A phenylalanine on the target's first helix sat at the centre of this site, surrounded by side chains from the starting nanobody. The target was a nuclear transport factor 2 family protein from Aurantimonas sp. CSK15Z-1. All structures and outcomes here came from prediction, and no binding was measured.

Target sequence: MSDIEFAVRRFVEAFNASDWSGLAGLLAEDVAYDPAGGERLIGRQAVHEHLALQARKGRRTLEDLAVFRTEDAPRAALECTLRLDAAPDGARTRRAAALFFDIDDGWISRITAYERPAG

Starting nanobody: QVQLQESGGGLVQAGGSLRLSCAASGRTISTYTMGWFRQAPGKEREFVAAVFPSSGSPYNADSVKGRFTISRDNAKNTVSLQMNSLKPEDTAVYYCAALDPSDGHLLAWDYWGQGTQVTVSS

This is the structural model for those sequences.
């Protein structure tokens, strides 16, 4: 499975570019997204709307990426730092974060997100 | 549609360098993710490198990291692969590939070149 890390990087590139339409295009139609807080979201449109709404609170950027993958299945984990430049004042916070990805038939079918709580 | 044509392959001694080029026609590639793959005899096709259109960020497979550099020239509608410190295990047919920005499929690339042979002798 030589392409799983590249798939994760496609997700990160879209996320960091605030390209929610492009990011949604990487997802299965019935994707399941478990955000770090709140309830599970189902479907491309729900994820798109959620990410766009979160972007109104400030710019979020994934940094310091480390990708881990399994040999036997198209699954990956991303360890990273989530940087938030909060609107309107631009106050910056940084938190350790992890995202877990399942890929099914060429699309991301599940994302589970975790963040370290504010200290 | 996008047509891709590789060039620059050949025979090179281990430790040497080679620069592959991929000319695109039909459409400009400025919004496409461009990449290189390779396939050695009896092995599955392997991802080598890619370059994203918006960030311009390159991504290299671990096996070639530090030795190969992908770059794009949107004005000439080309993508290149600079291959340094070549090893016999780099011997393969190298393919240029392009991802249409409208295609989110993670396991398939939309357009492929015909391939160029790279042979690294010991």
């Amino acid at each position: 499975m030589s392409d799983i890390e590249f798939a994760v990087r496609r997700f990160v590139e879209a996320f960091n570019a605030s390209d929610w339409s492009g990011l949604a295009g990487l997802l299965a139609e019935d994707v399941a997204y478990d955000p770090a807080g709140g309830e599970r979201l189902i479907g491309r449109q729900a994820v798109h709307e959620h990410l766009a709404l979160q972007a109104r609170k400030g710019r979020r950027t994934l940094e310091d990426l480390a990708v881990f993958r399994t040999e036997d299945a198209p699954r990956a984990a991303l360890e990273c730092t989530l940087r938030l430049d909060a609107a309107p004042d631009g106050a910056r916070t940084r938190r350790a974060a992890a995202l877990f990805f399942d890929i099914d038939d060429g699309w991301i079918s599940r994302i589970t997100a975790y963040e370290r709580p504010a200290g | 549609q996008v047509q891709l044509q590789e060039s620059g392959g050949g025979l090179v001694q281990a430790g040497g360098s080679l620069r592959l080029s991929c000319a695109a026609s039909g459409r400009t590639i400025s919004t496409y993710t461009m990449g290189w793959f390779r396939q050695a005899p009896g092995k599955e096709r392997e991802f080598v490198a890619a370059v994203f259109p918006s960030s311009g960020s390159p991504y290299n497979a671990d096996s070639v990291k530090g030795r190969f550099t992908i770059s794009r020239d949107n004005a000439k509608n080309t993508v290149s692969l600079q291959m340094n410190s070549l090893k016999p295990e780099d011997t393969a047919v190298y393919y240029c590939a392009a991802l249409d920005p409208s295609d989110g499929h993670l396991l398939a690339w939309d357009y492929w070149g015909q391939g160029t042979q790279v042979t690294v002798s010991s």

Numbering runs sequentially along each chain, without an antibody scheme. The nanobody's CDR2 lay along the helix bearing target Phe6, while CDR3 reached the loop at target Gly106. The starting design served as the current lead.

## Positions 33 and 52

The first variant had serine in place of Thr33 (CDR1), which grazed target Phe6, and aspartate in place of Phe52 (CDR2), which lay against target Phe6, Arg9, Arg10 and Glu13. Its predicted affinity fell sharply, and no reliable pose emerged. Trading a broad ring for a negative charge near Glu13 was a plausible cause, though the edits were not separated.

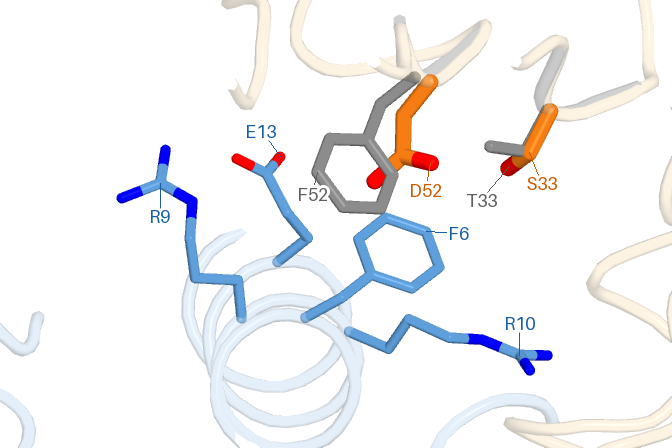
Aspartate in place of Phe52 and serine in place of Thr33, overlaid near target Phe6, Arg9, Arg10 and Glu13, with old side chains gray, new ones orange and target residues blue. Here and below, any dashes link polar atoms that lie close in one sampled model; a bond that most other predictions lack is treated as absent in the text.

## Positions 54 and 107

Lysine went in place of Ser54 (CDR2), which had no steady contact, and tyrosine in place of Leu107 (CDR3), which touched target Gly106. This variant was predicted to be a much stronger binder and became the current lead. Tyr107 also reached target Ser2 and Ile103, Lys54 brushed target Glu13, and binder Leu106 gained contact with target Leu26. The ring's wider coverage may have helped, but the gain belonged to the pair.

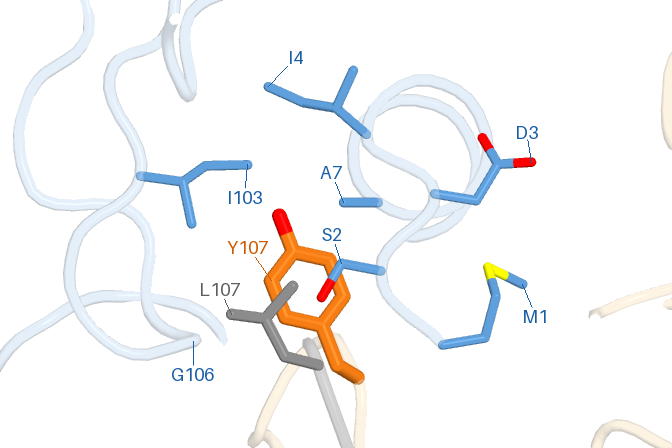
Tyrosine in place of Leu107, near target Ser2, Ile103 and Gly106.

## Positions 55 and 59

In CDR2, arginine went in place of Ser55, which hydrogen-bonded to target Glu13, and glutamine in place of Tyr59, which bonded to target Asp3 and lay against Glu5, Phe6 and Arg9. On this prediction, the pair would make binding much weaker. The nanobody docked differently, with Gln59 at target Glu29, Arg44 and Trp107, suggesting that one or both original residues had anchored it to the helix.

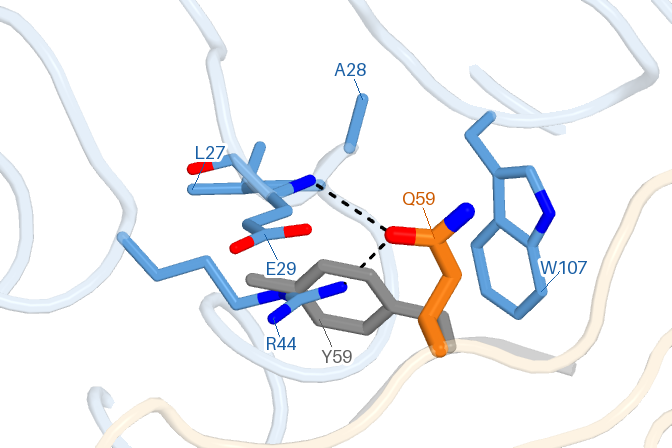
Glutamine in place of Tyr59, with the binders superimposed, near target Glu29, Arg44 and Trp107.

## Positions 106 and 107

Tyrosine went in place of Leu106 (CDR3), which nestled among target Ala7, Leu26, Ile103, Gly106 and Trp107, and glutamine in place of Tyr107, which covered target Ser2, Ile103 and Gly106. Modelled affinity decreased greatly. Tyr106 lost target Leu26 and Trp107 and lay toward Asp3 and Ile4, while Gln107 met only Asp3. The ring perhaps fitted the leucine's pocket poorly.

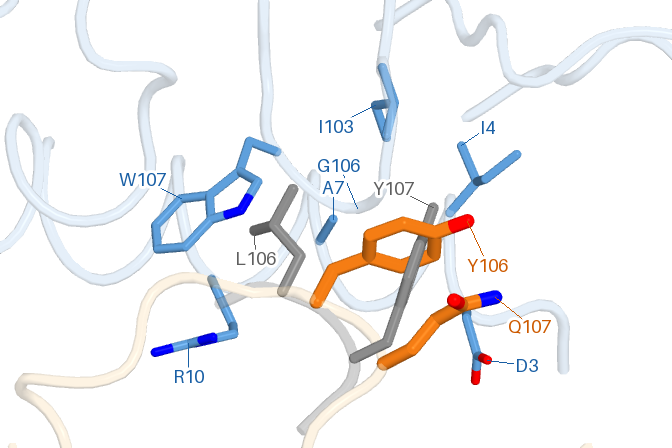
Tyrosine in place of Leu106 and glutamine in place of Tyr107, near target Asp3, Ile4, Ala7 and Gly106.

## Position 99

The sole edit was tryptophan in place of Leu99 (CDR3), which rested on target Phe6 and Arg10. The variant was predicted to bind far more weakly than the current lead. It could not be placed with confidence, probably because the indole was too bulky for the space beside Phe6.

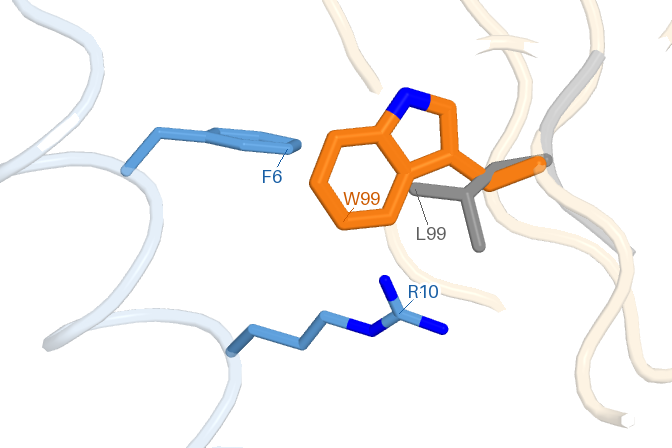
Tryptophan in place of Leu99, near target Phe6 and Arg10.

## Positions 59 and 105

Phenylalanine went in place of Tyr59, removing the hydroxyl available to target Asp3. Leucine went in place of His105 (CDR3), which touched target Gly106 and Trp107 and bonded to the backbone of target Asp105. These edits were expected to weaken binding greatly, and no dependable pose was found. Both removed hydrogen-bonding groups, but either could have been responsible.

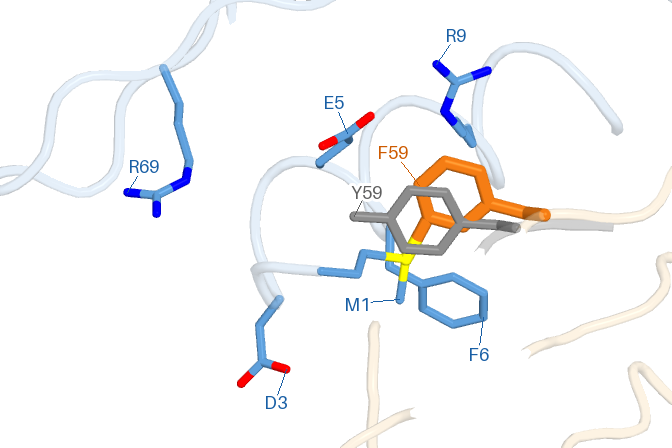
Phenylalanine in place of Tyr59, near target Asp3, Glu5, Phe6 and Arg9.

## Positions 53 and 108

Alanine went in place of Pro53 (CDR2), which skimmed target Glu13, and arginine in place of Ala108 (CDR3), which had no stable contact. Predicted affinity increased, and this variant became the current lead. Neither new residue added a contact, so the cause was unclear. Elsewhere, binder Phe47 settled against target Phe6, and Tyr107 exchanged target Ile103 for Asp3 and Ala7.

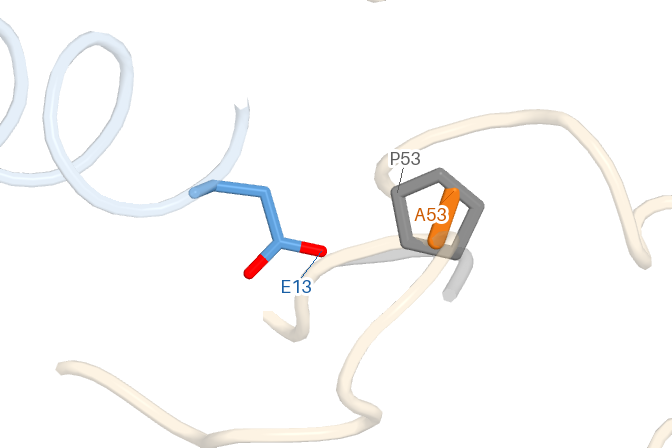
Alanine in place of Pro53, near target Glu13.

## Positions 59 and 107

Arginine went in place of Tyr59, which lay along the target helix from Asp3 to Arg9, and isoleucine in place of Tyr107, which covered target Ser2, Asp3, Ala7 and Gly106. The variant was modelled as a far weaker binder, without a credible pose. Losing both rings probably cost packing, and arginine may have been repelled by target Arg9.

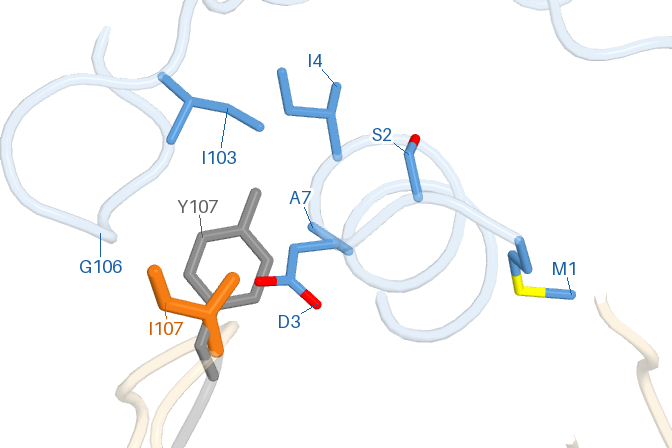
Isoleucine in place of Tyr107, near target Ser2, Asp3, Ala7 and Gly106.

## Positions 54 and 106

Arginine went in place of Lys54, which by now formed a salt bridge with target Asp19, and histidine in place of Leu106, in the pocket by target Leu26 and Ile103. On this prediction, binding would be much weaker. No pose was trustworthy. Since arginine preserved the charge, a polar ring in a hydrophobic pocket seemed the likelier cause.

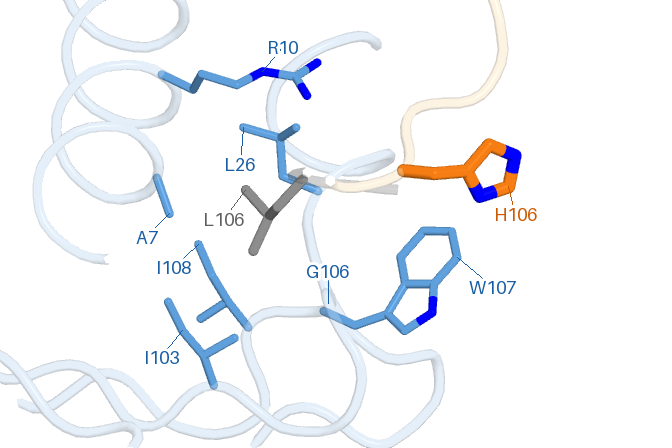
Histidine in place of Leu106, overlaid near target Ala7, Leu26, Ile103 and Trp107.

## Positions 106 and 107 again

Asparagine went in place of the pocket-filling Leu106, and aspartate in place of Tyr107, which spanned target Ser2, Asp3, Ala7 and Gly106. Computed affinity dropped steeply. Asn106 hydrogen-bonded to target Arg10 and Gly106 but packed only against Ala7, and Asp107 kept only target Ser2. Polar bonds apparently could not replace the lost hydrophobic contact.

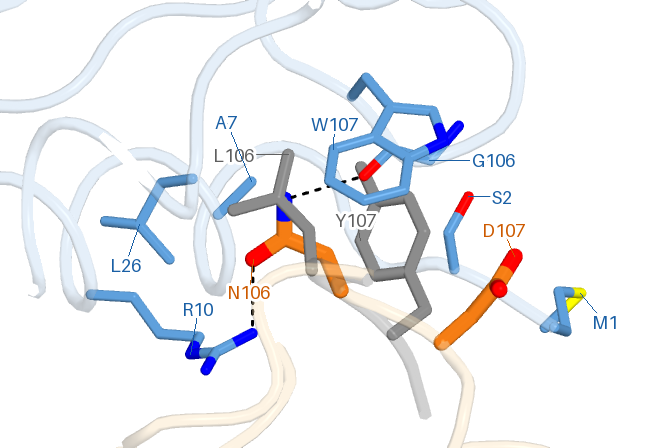
Asparagine in place of Leu106 and aspartate in place of Tyr107, near target Ser2, Ala7, Arg10 and Gly106.

## Positions 52 and 107

Methionine went in place of Phe52, which lay on target Phe6, Arg9, Arg10 and Glu13, with aspartate in place of Tyr107, beside target Asp3 and Ala7. The variant was predicted to be a much weaker binder than the current lead. Met52 missed target Arg10, which also lost its bonds to the CDR3 backbone. Asp107 touched only target Met1 and Ser2, bonding to the latter, and was perhaps repelled by Asp3.

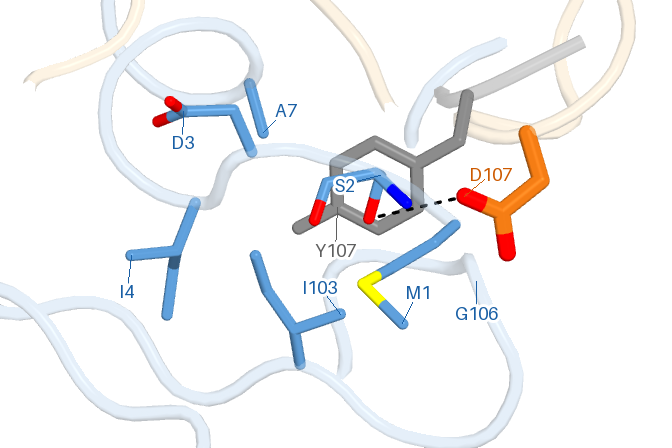
Aspartate in place of Tyr107, near target Met1, Ser2 and Asp3.

## Positions 100 and 106

Phenylalanine went in place of Asp100 (CDR3), which only brushed target Arg10, and lysine in place of Leu106, which sat against target Ala7, Leu26 and Ile103. The prediction was for far weaker binding, with no convincing pose. A charge in that hydrophobic pocket was probably costly, although Phe100 may have contributed.

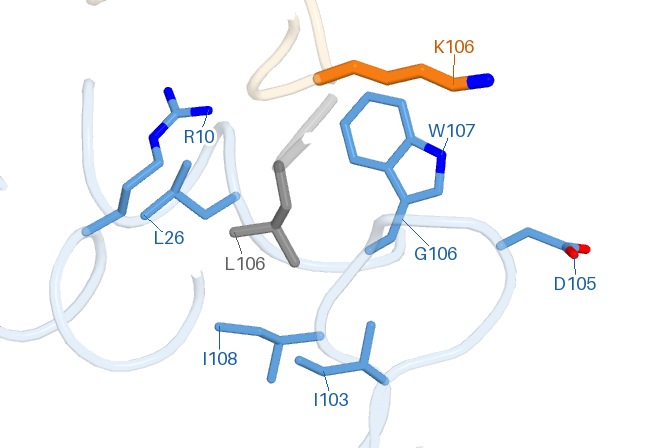
Lysine in place of Leu106, overlaid near target Arg10, Leu26, Ile103 and Trp107.

## Position 105

Glycine went in place of His105, removing the side chain that met target Asp105, Gly106 and Trp107. Predicted affinity increased, making this variant the current lead. Gly105 kept the backbone bond to target Arg10 and added one to target Gly25. Binder Leu106 reached target Ile108, while Tyr107 gained target Phe6 and a bond to the Asp3 backbone. Glycine seemingly let the loop settle closer, a freedom the earlier leucine would not have offered.

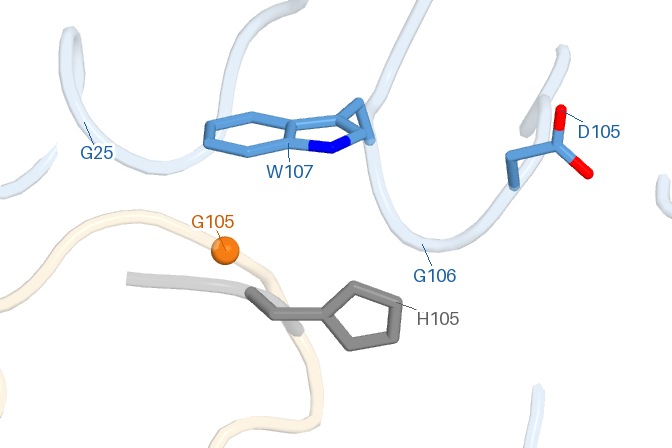
Glycine in place of His105, near target Gly25, Asp105, Gly106 and Trp107.

## Positions 52 and 107 again

Tryptophan went in place of Phe52, on the helix between target Phe6 and Glu13, and glycine in place of Tyr107, which now touched target Ser2, Asp3, Phe6, Ala7 and Gly106. The variant was expected to be a much weaker binder, and its pose was unresolved. Crowding at 52, a cavity at 107, or both could explain this.

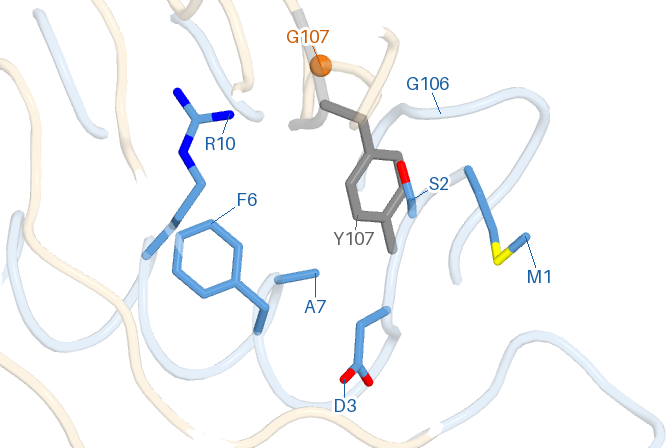
Glycine in place of Tyr107, near target Ser2, Asp3, Phe6 and Ala7.

## Position 104

Serine went in place of Gly104 (CDR3), which lightly touched target Gly25 and Trp107. On this prediction, binding would be about the same, and the current lead was retained. Ser104 rested against target Trp107, suggesting room for a small side chain but little benefit.

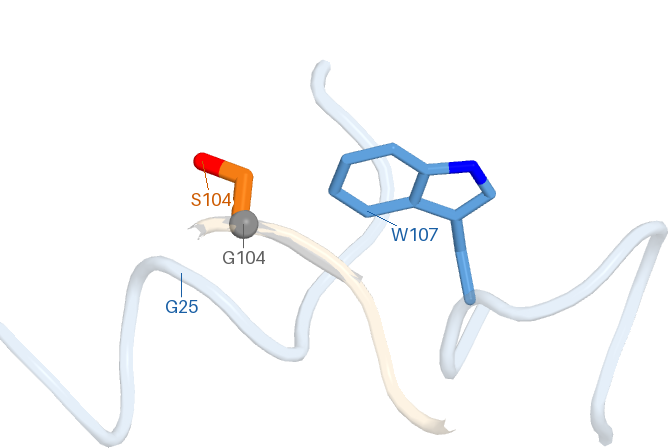
Serine in place of Gly104, near target Gly25 and Trp107.

## What the predictions favored

The best design carried Ala53, Lys54, Gly105, Tyr107 and Arg108. It had a confidently modelled interface and was predicted to bind far more strongly than the start.

Final nanobody: QVQLQESGGGLVQAGGSLRLSCAASGRTISTYTMGWFRQAPGKEREFVAAVFAKSGSPYNADSVKGRFTISRDNAKNTVSLQMNSLKPEDTAVYYCAALDPSDGGLYRWDYWGQGTQVTVSS

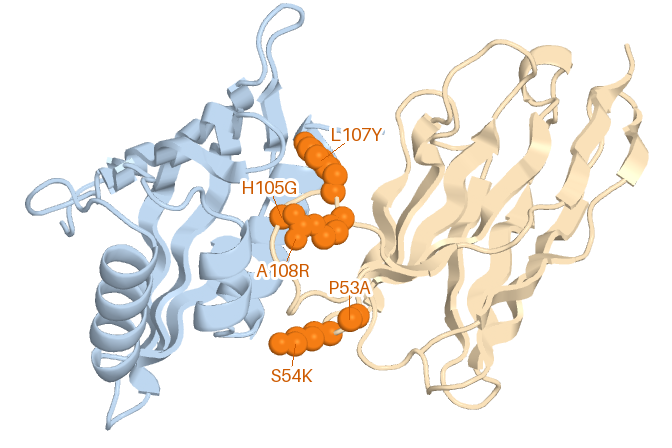
The final complex, with the target pale blue, the binder pale orange and side chains differing from the start as orange spheres.

The predictions favored a hydrophobic, largely aromatic collar around target Phe6, including binder Phe47, Phe52, Tyr59, Leu99, Tyr107 and Trp109. They also favored leucine at binder 106, in the pocket formed by target Ala7, Leu26, Ile103, Trp107 and Ile108, and glycine at 105, whose backbone bonded to target Arg10 and Gly25. At the edge, binder Ser55 and Lys54 suited the acidic target residues Glu13 and Asp19.

The changes to avoid were tryptophan at binder 99, polar, charged or bulky residues at 106, and departures from Phe52, Tyr59 or Tyr107. Only the warning at 99 came from a single edit; the others rested on paired edits and were less certain.